User: The target is a phage tail assembly protein from Nitrobacteraceae, possibly a single domain of it. The site is a mostly helical surface with both hydrophobic and charged side chains.

Target sequence: MTNQTTTFTPTEPIAYNDKTYPALTLHKMKAKDLVAADLVTGETRKSFAIIASMAGVPIGVVEDLDIDDFERLSEVAAPLMGKSARAAIKAAKEKTAE

Starting 84-residue minibinder: DELKEELQELIEEVEDEDPELQLIVGALALMAGVTPKNASIRRFARAMSKVPAPLRFPVIMALARRQKKNRRRIRRLAIRIFSQ

Computed backbone of the complex, before any changes:
């Protein structure tokens, strides 16, 4: 199996440090992405750092997202964050067949 | 501690609700240090405890997006809990 990637397109391209990011392409989370959390303080900022690392962009790109776009990004990113994250999400769906 | 009280009220409100909402609330309880009395919600909290702590916020936000009635309340609580 090749590495899984998913592309997220924000409502408007993100301008940061004289660059424009029209989309973020996230790779499946690796151990080095978790290390990014050690570089910042605050639980929410730690998650921004991890997602930014998965997308190969500066943390400021993720920090500049509006909250609705961040929720959309989180929906895309969470399945890429390992078996435990996928299992937690899946557990909620198994209750109802209909 | 007003945060914990608000969360405990939500825990009681969702005891008979769907599992996705119970999972979200279980994850919030885990992060706030609140032990729910409801066994289903505790089971979901245990499932979330297997997720590394820095990843729990995005998972909660992803799940909250699927909620219609409680989405704003969940978002507000999650931001407050994870900003402590």
């Amino acid at each position: 199996m090749t590495n899984q990637t998913t592309t997220f397109t924000p409502t408007e391209p993100i301008a940061y440090n004289d660059k424009t990011y029209p989309a973020l392409t996230l790779h499946k989370m690796k151990a080095k992405d978790l290390v990014a959390a050690d570089l910042v303080t605050g639980e929410t900022r730690k998650s921004f750092a991890i997602i930014a690392s998965m997308a190969g962009v500066p943390i400021g790109v993720v920090e500049d997202l509006d909250i609705d776009d961040f929720e959309r990004l989180s929906e895309v990113a969470a399945p890429l964050m390992g078996k435990s994250a996928r299992a937690a999400i899946k557990a909620a769906k198994e209750k109802t067949a209909e | 501690d007003e945060l914990k009280e608000e969360l405990q009220e939500l825990i009681e409100e969702v005891e008979d609700e769907d599992p996705e909402l119970q999972l979200i609330v279980g994850a919030l309880a885990l992060m706030a240090g609140v032990t729910p009395k409801n066994a289903s919600i505790r089971r979901f909290a245990r499932a979330m405890s297997k997720v590394p702590a820095p990843l729990r916020f995005p998972v909660i936000m992803a799940l909250a997006r699927r909620q219609k009635k409680n989405r704003r309340r969940i978002r507000r609580l999650a931001i407050r809990i994870f900003s402590q």

How are swaps in the binder judged?

Advisor: Each trial is compared with the current lead, initially the starting design. All structures and outcomes are computed, not measured.

User: Binder F44 rests on target A91 and A92, while A53 grazes target E43. Is F44I+A53N tolerated without loss of affinity?

Advisor: Yes, predicted affinity is about unchanged, so the lead stays. I44 keeps both alanines and adds target A88, while N53 remains peripheral. An aromatic ring seems unnecessary at 44.

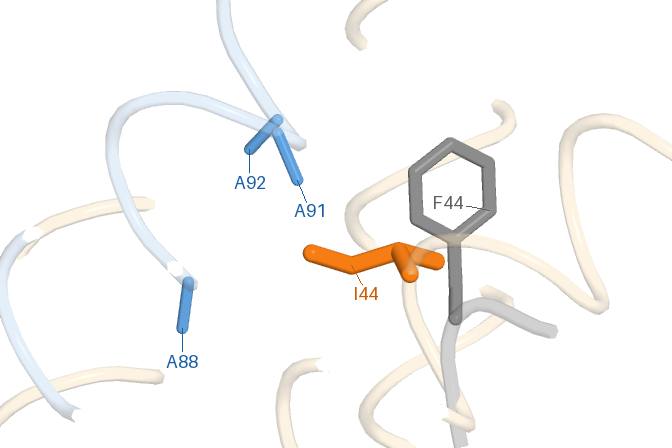
F44I beside target A88, A91 and A92, with the old side chain gray, the new one orange and target residues blue. Throughout, dashed lines are the polar contacts of just the one model drawn; the description keeps to bonds found in a majority of the models.

User: Binder L23 touches target A92, and L55 nestles against target M29, L34, I50 and M81. Does L23I+L55F weaken or strengthen association?

Advisor: It is predicted to weaken it. No reliable pose emerges. Phenylalanine may crowd the hydrophobic patch, but either swap could be responsible.

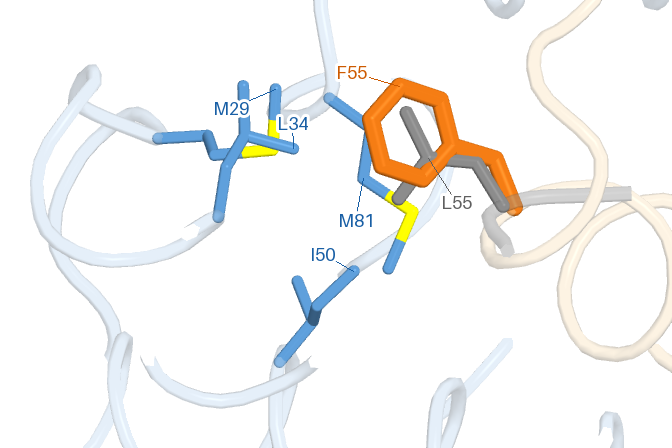
L55F with target M29, L34, I50 and M81.

User: Binder P54, in helix 4, meets target A37 and I50. Is P54F an upgrade over the current lead?

Advisor: No, it is a predicted sideways move. F54 lies against target L34, K46 and I50, with a backbone hydrogen bond to E43. Binder L55 loses target L34, so gains and losses may cancel.

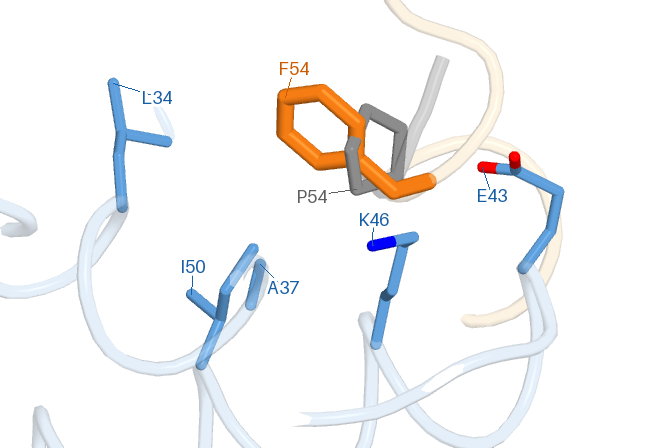
P54F among target L34, A37, E43, K46 and I50.

User: Binder loop residue V51 touches target S84, while R75 touches target I67 and forms salt bridges with D68 and E71. Is V51L+R75Y affinity-enhancing or affinity-reducing?

Advisor: It is expected to be reducing. The binder's placement becomes uncertain. Tyrosine cannot form those salt bridges, a plausible cost, though V51L may contribute.

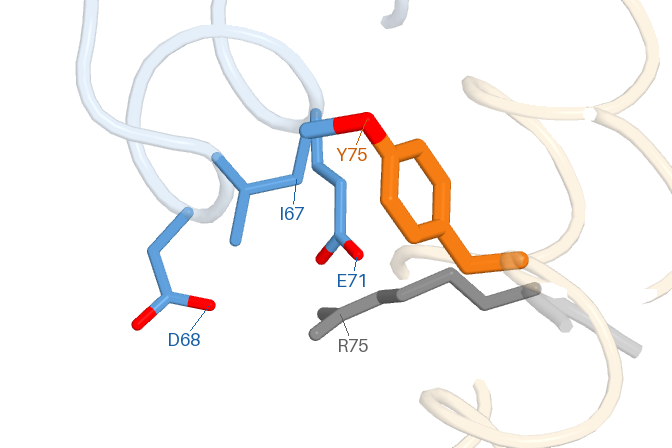
R75Y near target I67, D68 and E71.

User: Binder K50 brushes target S84, and P58 sits against target S47, I51 and M81. Does K50Q+P58Q keep, gain or lose binding?

Advisor: It is predicted to lose binding, with no dependable pose. A polar amide at 58 may suit that largely greasy surface poorly, although its effect is not isolated.

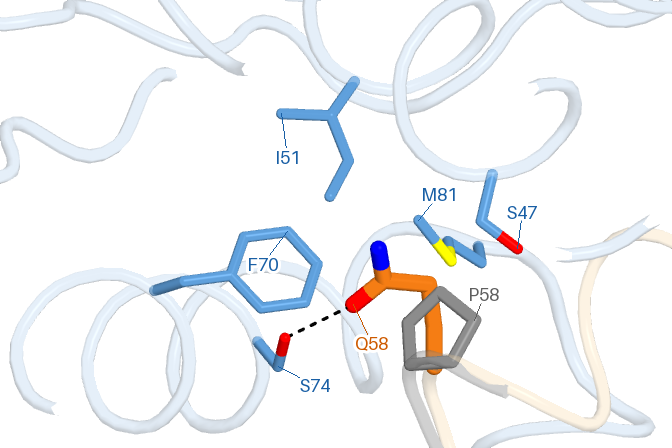
P58Q with target S47, I51, F70, S74 and M81.

User: Binder S83, near the chain's end, hardly reaches target T44. Is S83Q tolerated?

Advisor: Yes, with modelled affinity about the same, so it is not adopted. Q83 also only skims T44, suggesting that extra length offers little here.

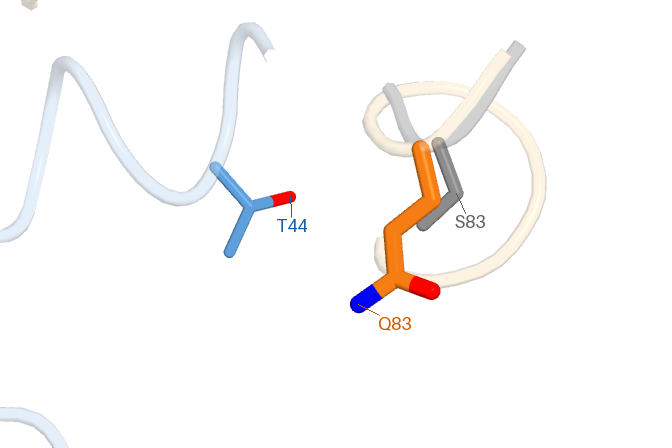
S83Q beside target T44.

User: Binder E20 contacts target A92, and F57 lies against target T44 and F70. Does E20F+F57W weaken or strengthen association?

Advisor: It weakens the predicted association, leaving no trustworthy pose. Tryptophan might be too bulky, or replacing the charge at 20 with a ring might be costly.

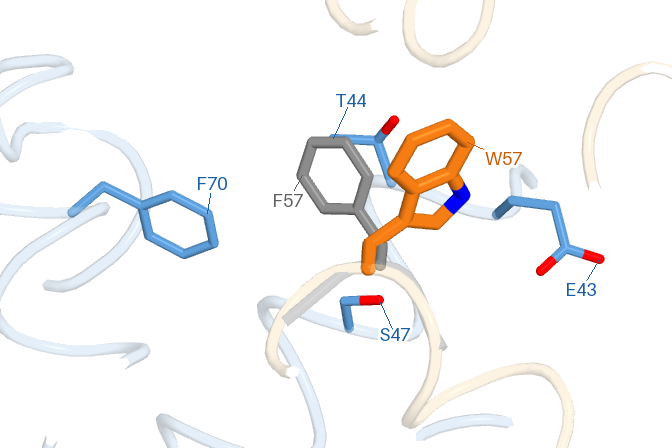
F57W with target E43, T44, S47 and F70.

User: Binder R71 forms salt bridges with target D68 and E71, and F82 leans on target E43. Is R71K+F82M an upgrade?

Advisor: No, predicted binding moves sideways and the lead stands. K71 bridges only to E71. M82 touches target E43 and T44, while binder F57 loses T44. Retaining a positive charge and a hydrophobic side chain probably preserves enough.

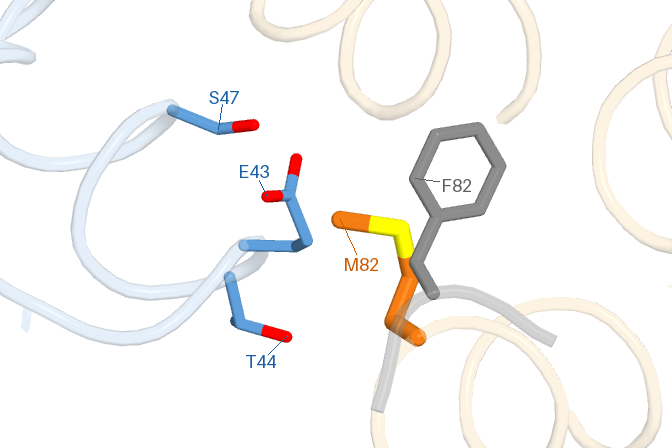
F82M near target E43, T44 and S47.

User: Binder loop residue D16 has no lasting target contact, while P58 meets target S47, I51 and M81. Is D16E+P58V affinity-enhancing or affinity-reducing?

Advisor: It is expected to be strongly enhancing, and becomes the current lead. V58 settles against target S74, A78 and M81, while binder L23 gains target A88 and binder A53 gains target E43. Valine may fit this surface better while restoring a backbone NH to helix 4. E16 makes no stable contact, but its share cannot be separated.

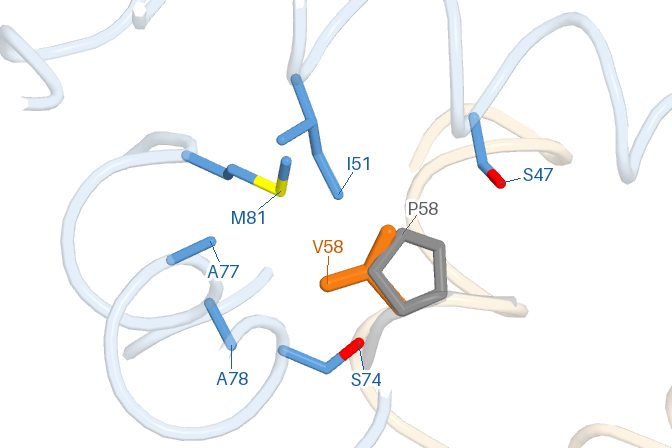
P58V among target S47, I51, S74, A78 and M81.

User: Binder M61 spans target I67, F70 and E71. Binder R65 touches target E71 and the like-charged R72, and forms a salt bridge with E75. Does M61L+R65Q keep, gain or lose binding?

Advisor: A large loss is predicted. L61 reaches only F70, and Q65 touches R72 and E75 without a salt bridge. Lost reach and charge pairing apparently outweigh any relief from repulsion.

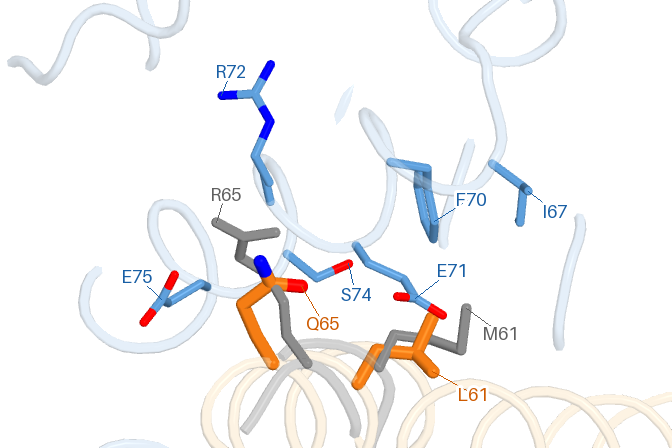
M61L+R65Q with target I67, F70, E71, R72 and E75.

User: Binder P19 rests on target A92 and K95, and P54 now meets target K46, S47 and I50. Is P19E+P54F tolerated?

Advisor: No, predicted affinity falls sharply. E19 forms a salt bridge with K95 but leaves A92. F54 adds target L34, while binder L55 loses target I50. Since P54F was neutral earlier, either P19E is costly or the ring suits this lead less well.

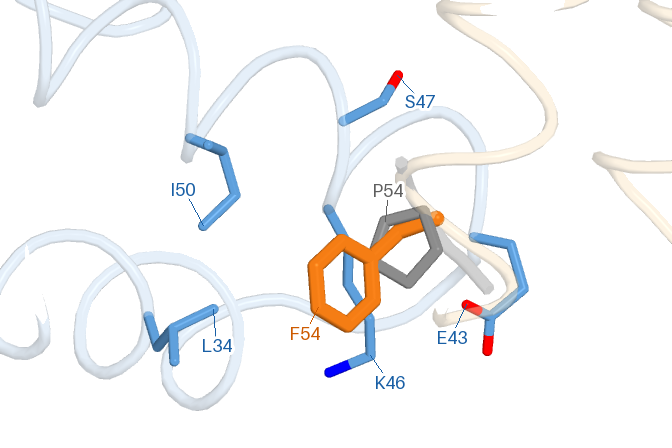
P54F among target L34, E43, K46, S47 and I50.

User: Binder L10, in helix 1, has no regular target contact. Does L10F weaken or strengthen association?

Advisor: It weakens the modelled association. F10 also stays off the target, yet binder A53 loses target E43. The larger ring may disturb the binder's own packing.

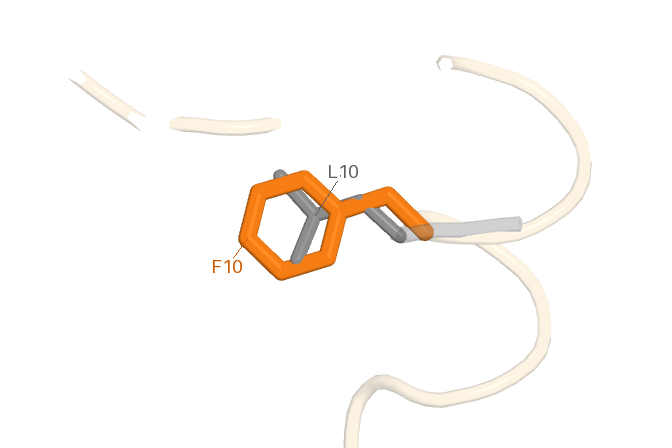
L10F, with no target residue close enough to draw.

User: Binder Q22, in helix 2, also lacks a persistent target contact. Is Q22A an upgrade?

Advisor: No, it is a large predicted downgrade. A22 stays off the target, but binder P19 and L23 lose target A92 and A88, respectively, while helix 4 gains contacts. Glutamine may help position helix 2, though the contacts alone do not explain such a drop.

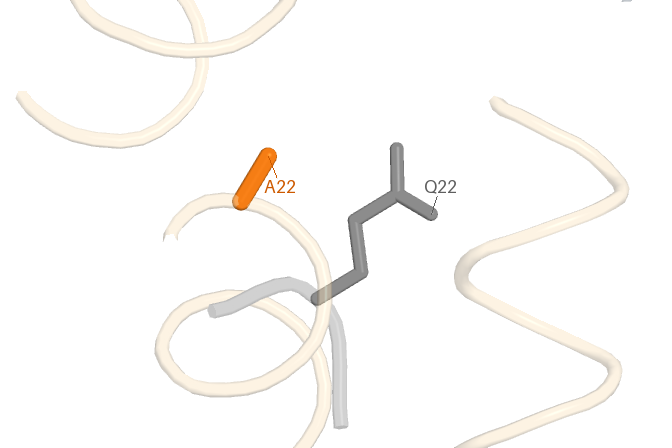
Q22A, with no target residue near enough to show.

User: Binder L55 now touches target M29, I50 and M81. Is L55I affinity-enhancing or affinity-reducing?

Advisor: It is expected to be enhancing, and joins the current lead. I55 keeps both methionines and gives up I50, while binder V51 and V58 gain target A85 and I51, respectively. Branching nearer the backbone may let these neighbors seat better.

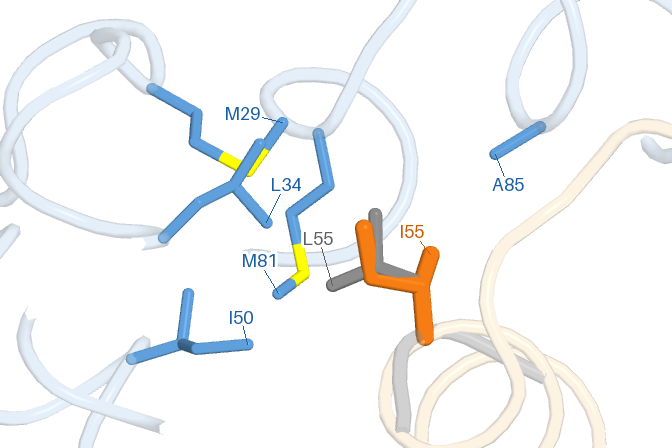
L55I with target M29, L34, I50, M81 and A85.

User: Binder D1 makes no stable target contact, and M31 just brushes target E43. Does D1S+M31Q keep, gain or lose binding?

Advisor: It is predicted to gain binding, and both swaps carry forward. The contacts are unchanged and do not explain why. Glutamine may suit the polar edge near E43, but neither swap is isolated.

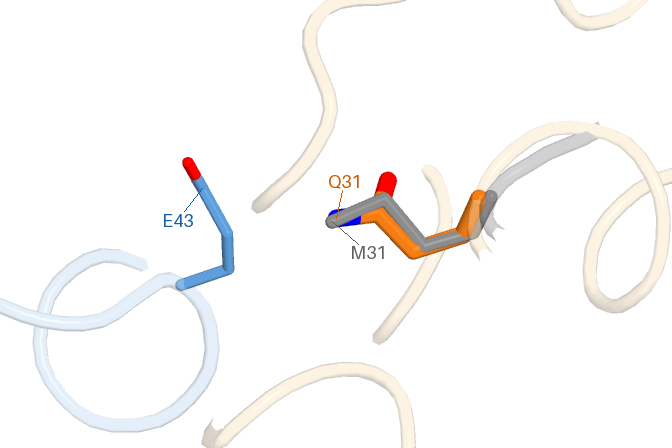
M31Q beside target E43.

User: Binder S40 has no lasting target contact, while R75 touches target I67 and pairs with D68 and E71. Is S40T+R75I tolerated?

Advisor: Yes, computed affinity is about level, and the lead stays. T40 remains off the interface, and I75 simply rests on E71. Those salt bridges therefore look dispensable here, so lost charge alone may not explain V51L+R75Y.

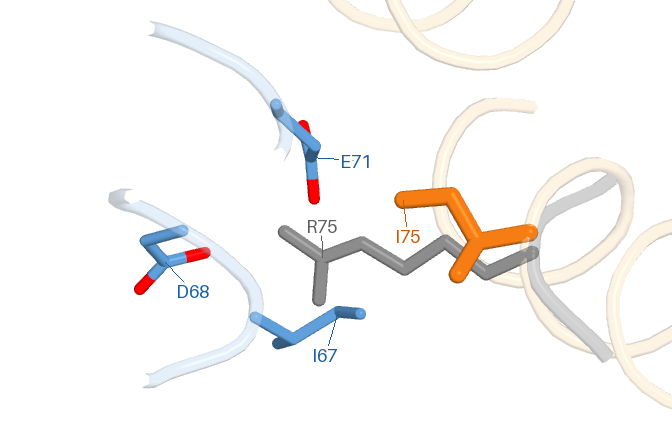
R75I near target I67, D68 and E71.

User: Binder A53 rests on target E43, and F57 on target T44 and F70. Does A53Q+F57Y weaken or strengthen association?

Advisor: It is predicted to weaken it. Q53 hydrogen-bonds to E43 and Y57 keeps the ring's partners, but binder F82 and S83 lose their hydrogen bonds to target E43 and T44. The larger side chains may displace the end of helix 5.

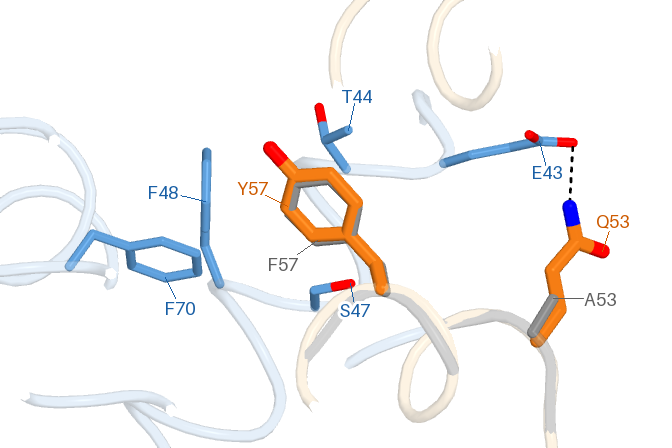
A53Q+F57Y with target E43, T44, S47, F48 and F70.

User: Which design is best overall?

Advisor: The one carrying D1S+D16E+M31Q+L55I+P58V. Its predicted binding is far better than the start's, and its interface is modelled with confidence.

Final sequence: SELKEELQELIEEVEEEDPELQLIVGALALQAGVTPKNASIRRFARAMSKVPAPIRFVVIMALARRQKKNRRRIRRLAIRIFSQ

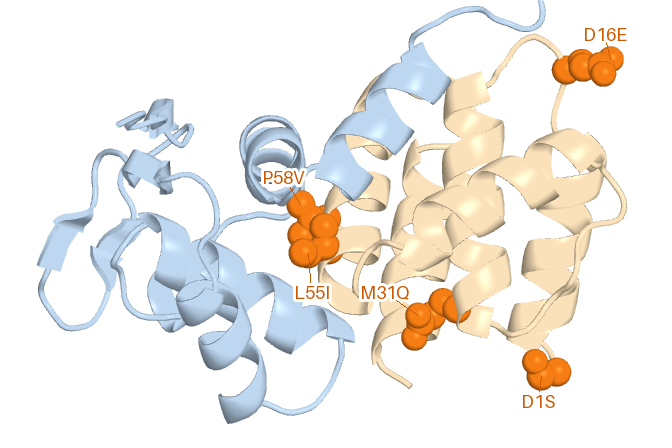
The final complex, with the target pale blue, the binder pale orange and side chains that differ from the start as orange spheres.

User: What does this target want from a binder?

Advisor: The predictions favor a hydrophobic face on binder helix 4, with compact, branched side chains at its center: I55 against target M29 and M81, and V58 against target I51, S74, A78 and M81. Alongside, binder F57's ring and M61's long chain cover target F70.

They also favor positive charge facing the acidic rim, with binder R65 pairing with target E75, and arginine or lysine at 71 pairing with target E71. Binder P19, L23 and a hydrophobic residue at 44 cover the target's alanines around A92.

Away from the interface, they favor keeping binder L10 and Q22. Swaps to avoid, though seen only in pairs, include a ring at 55, a larger ring at 57, glutamine at 58, glutamate at 19, a shorter reach at 61 and a neutral residue at 65.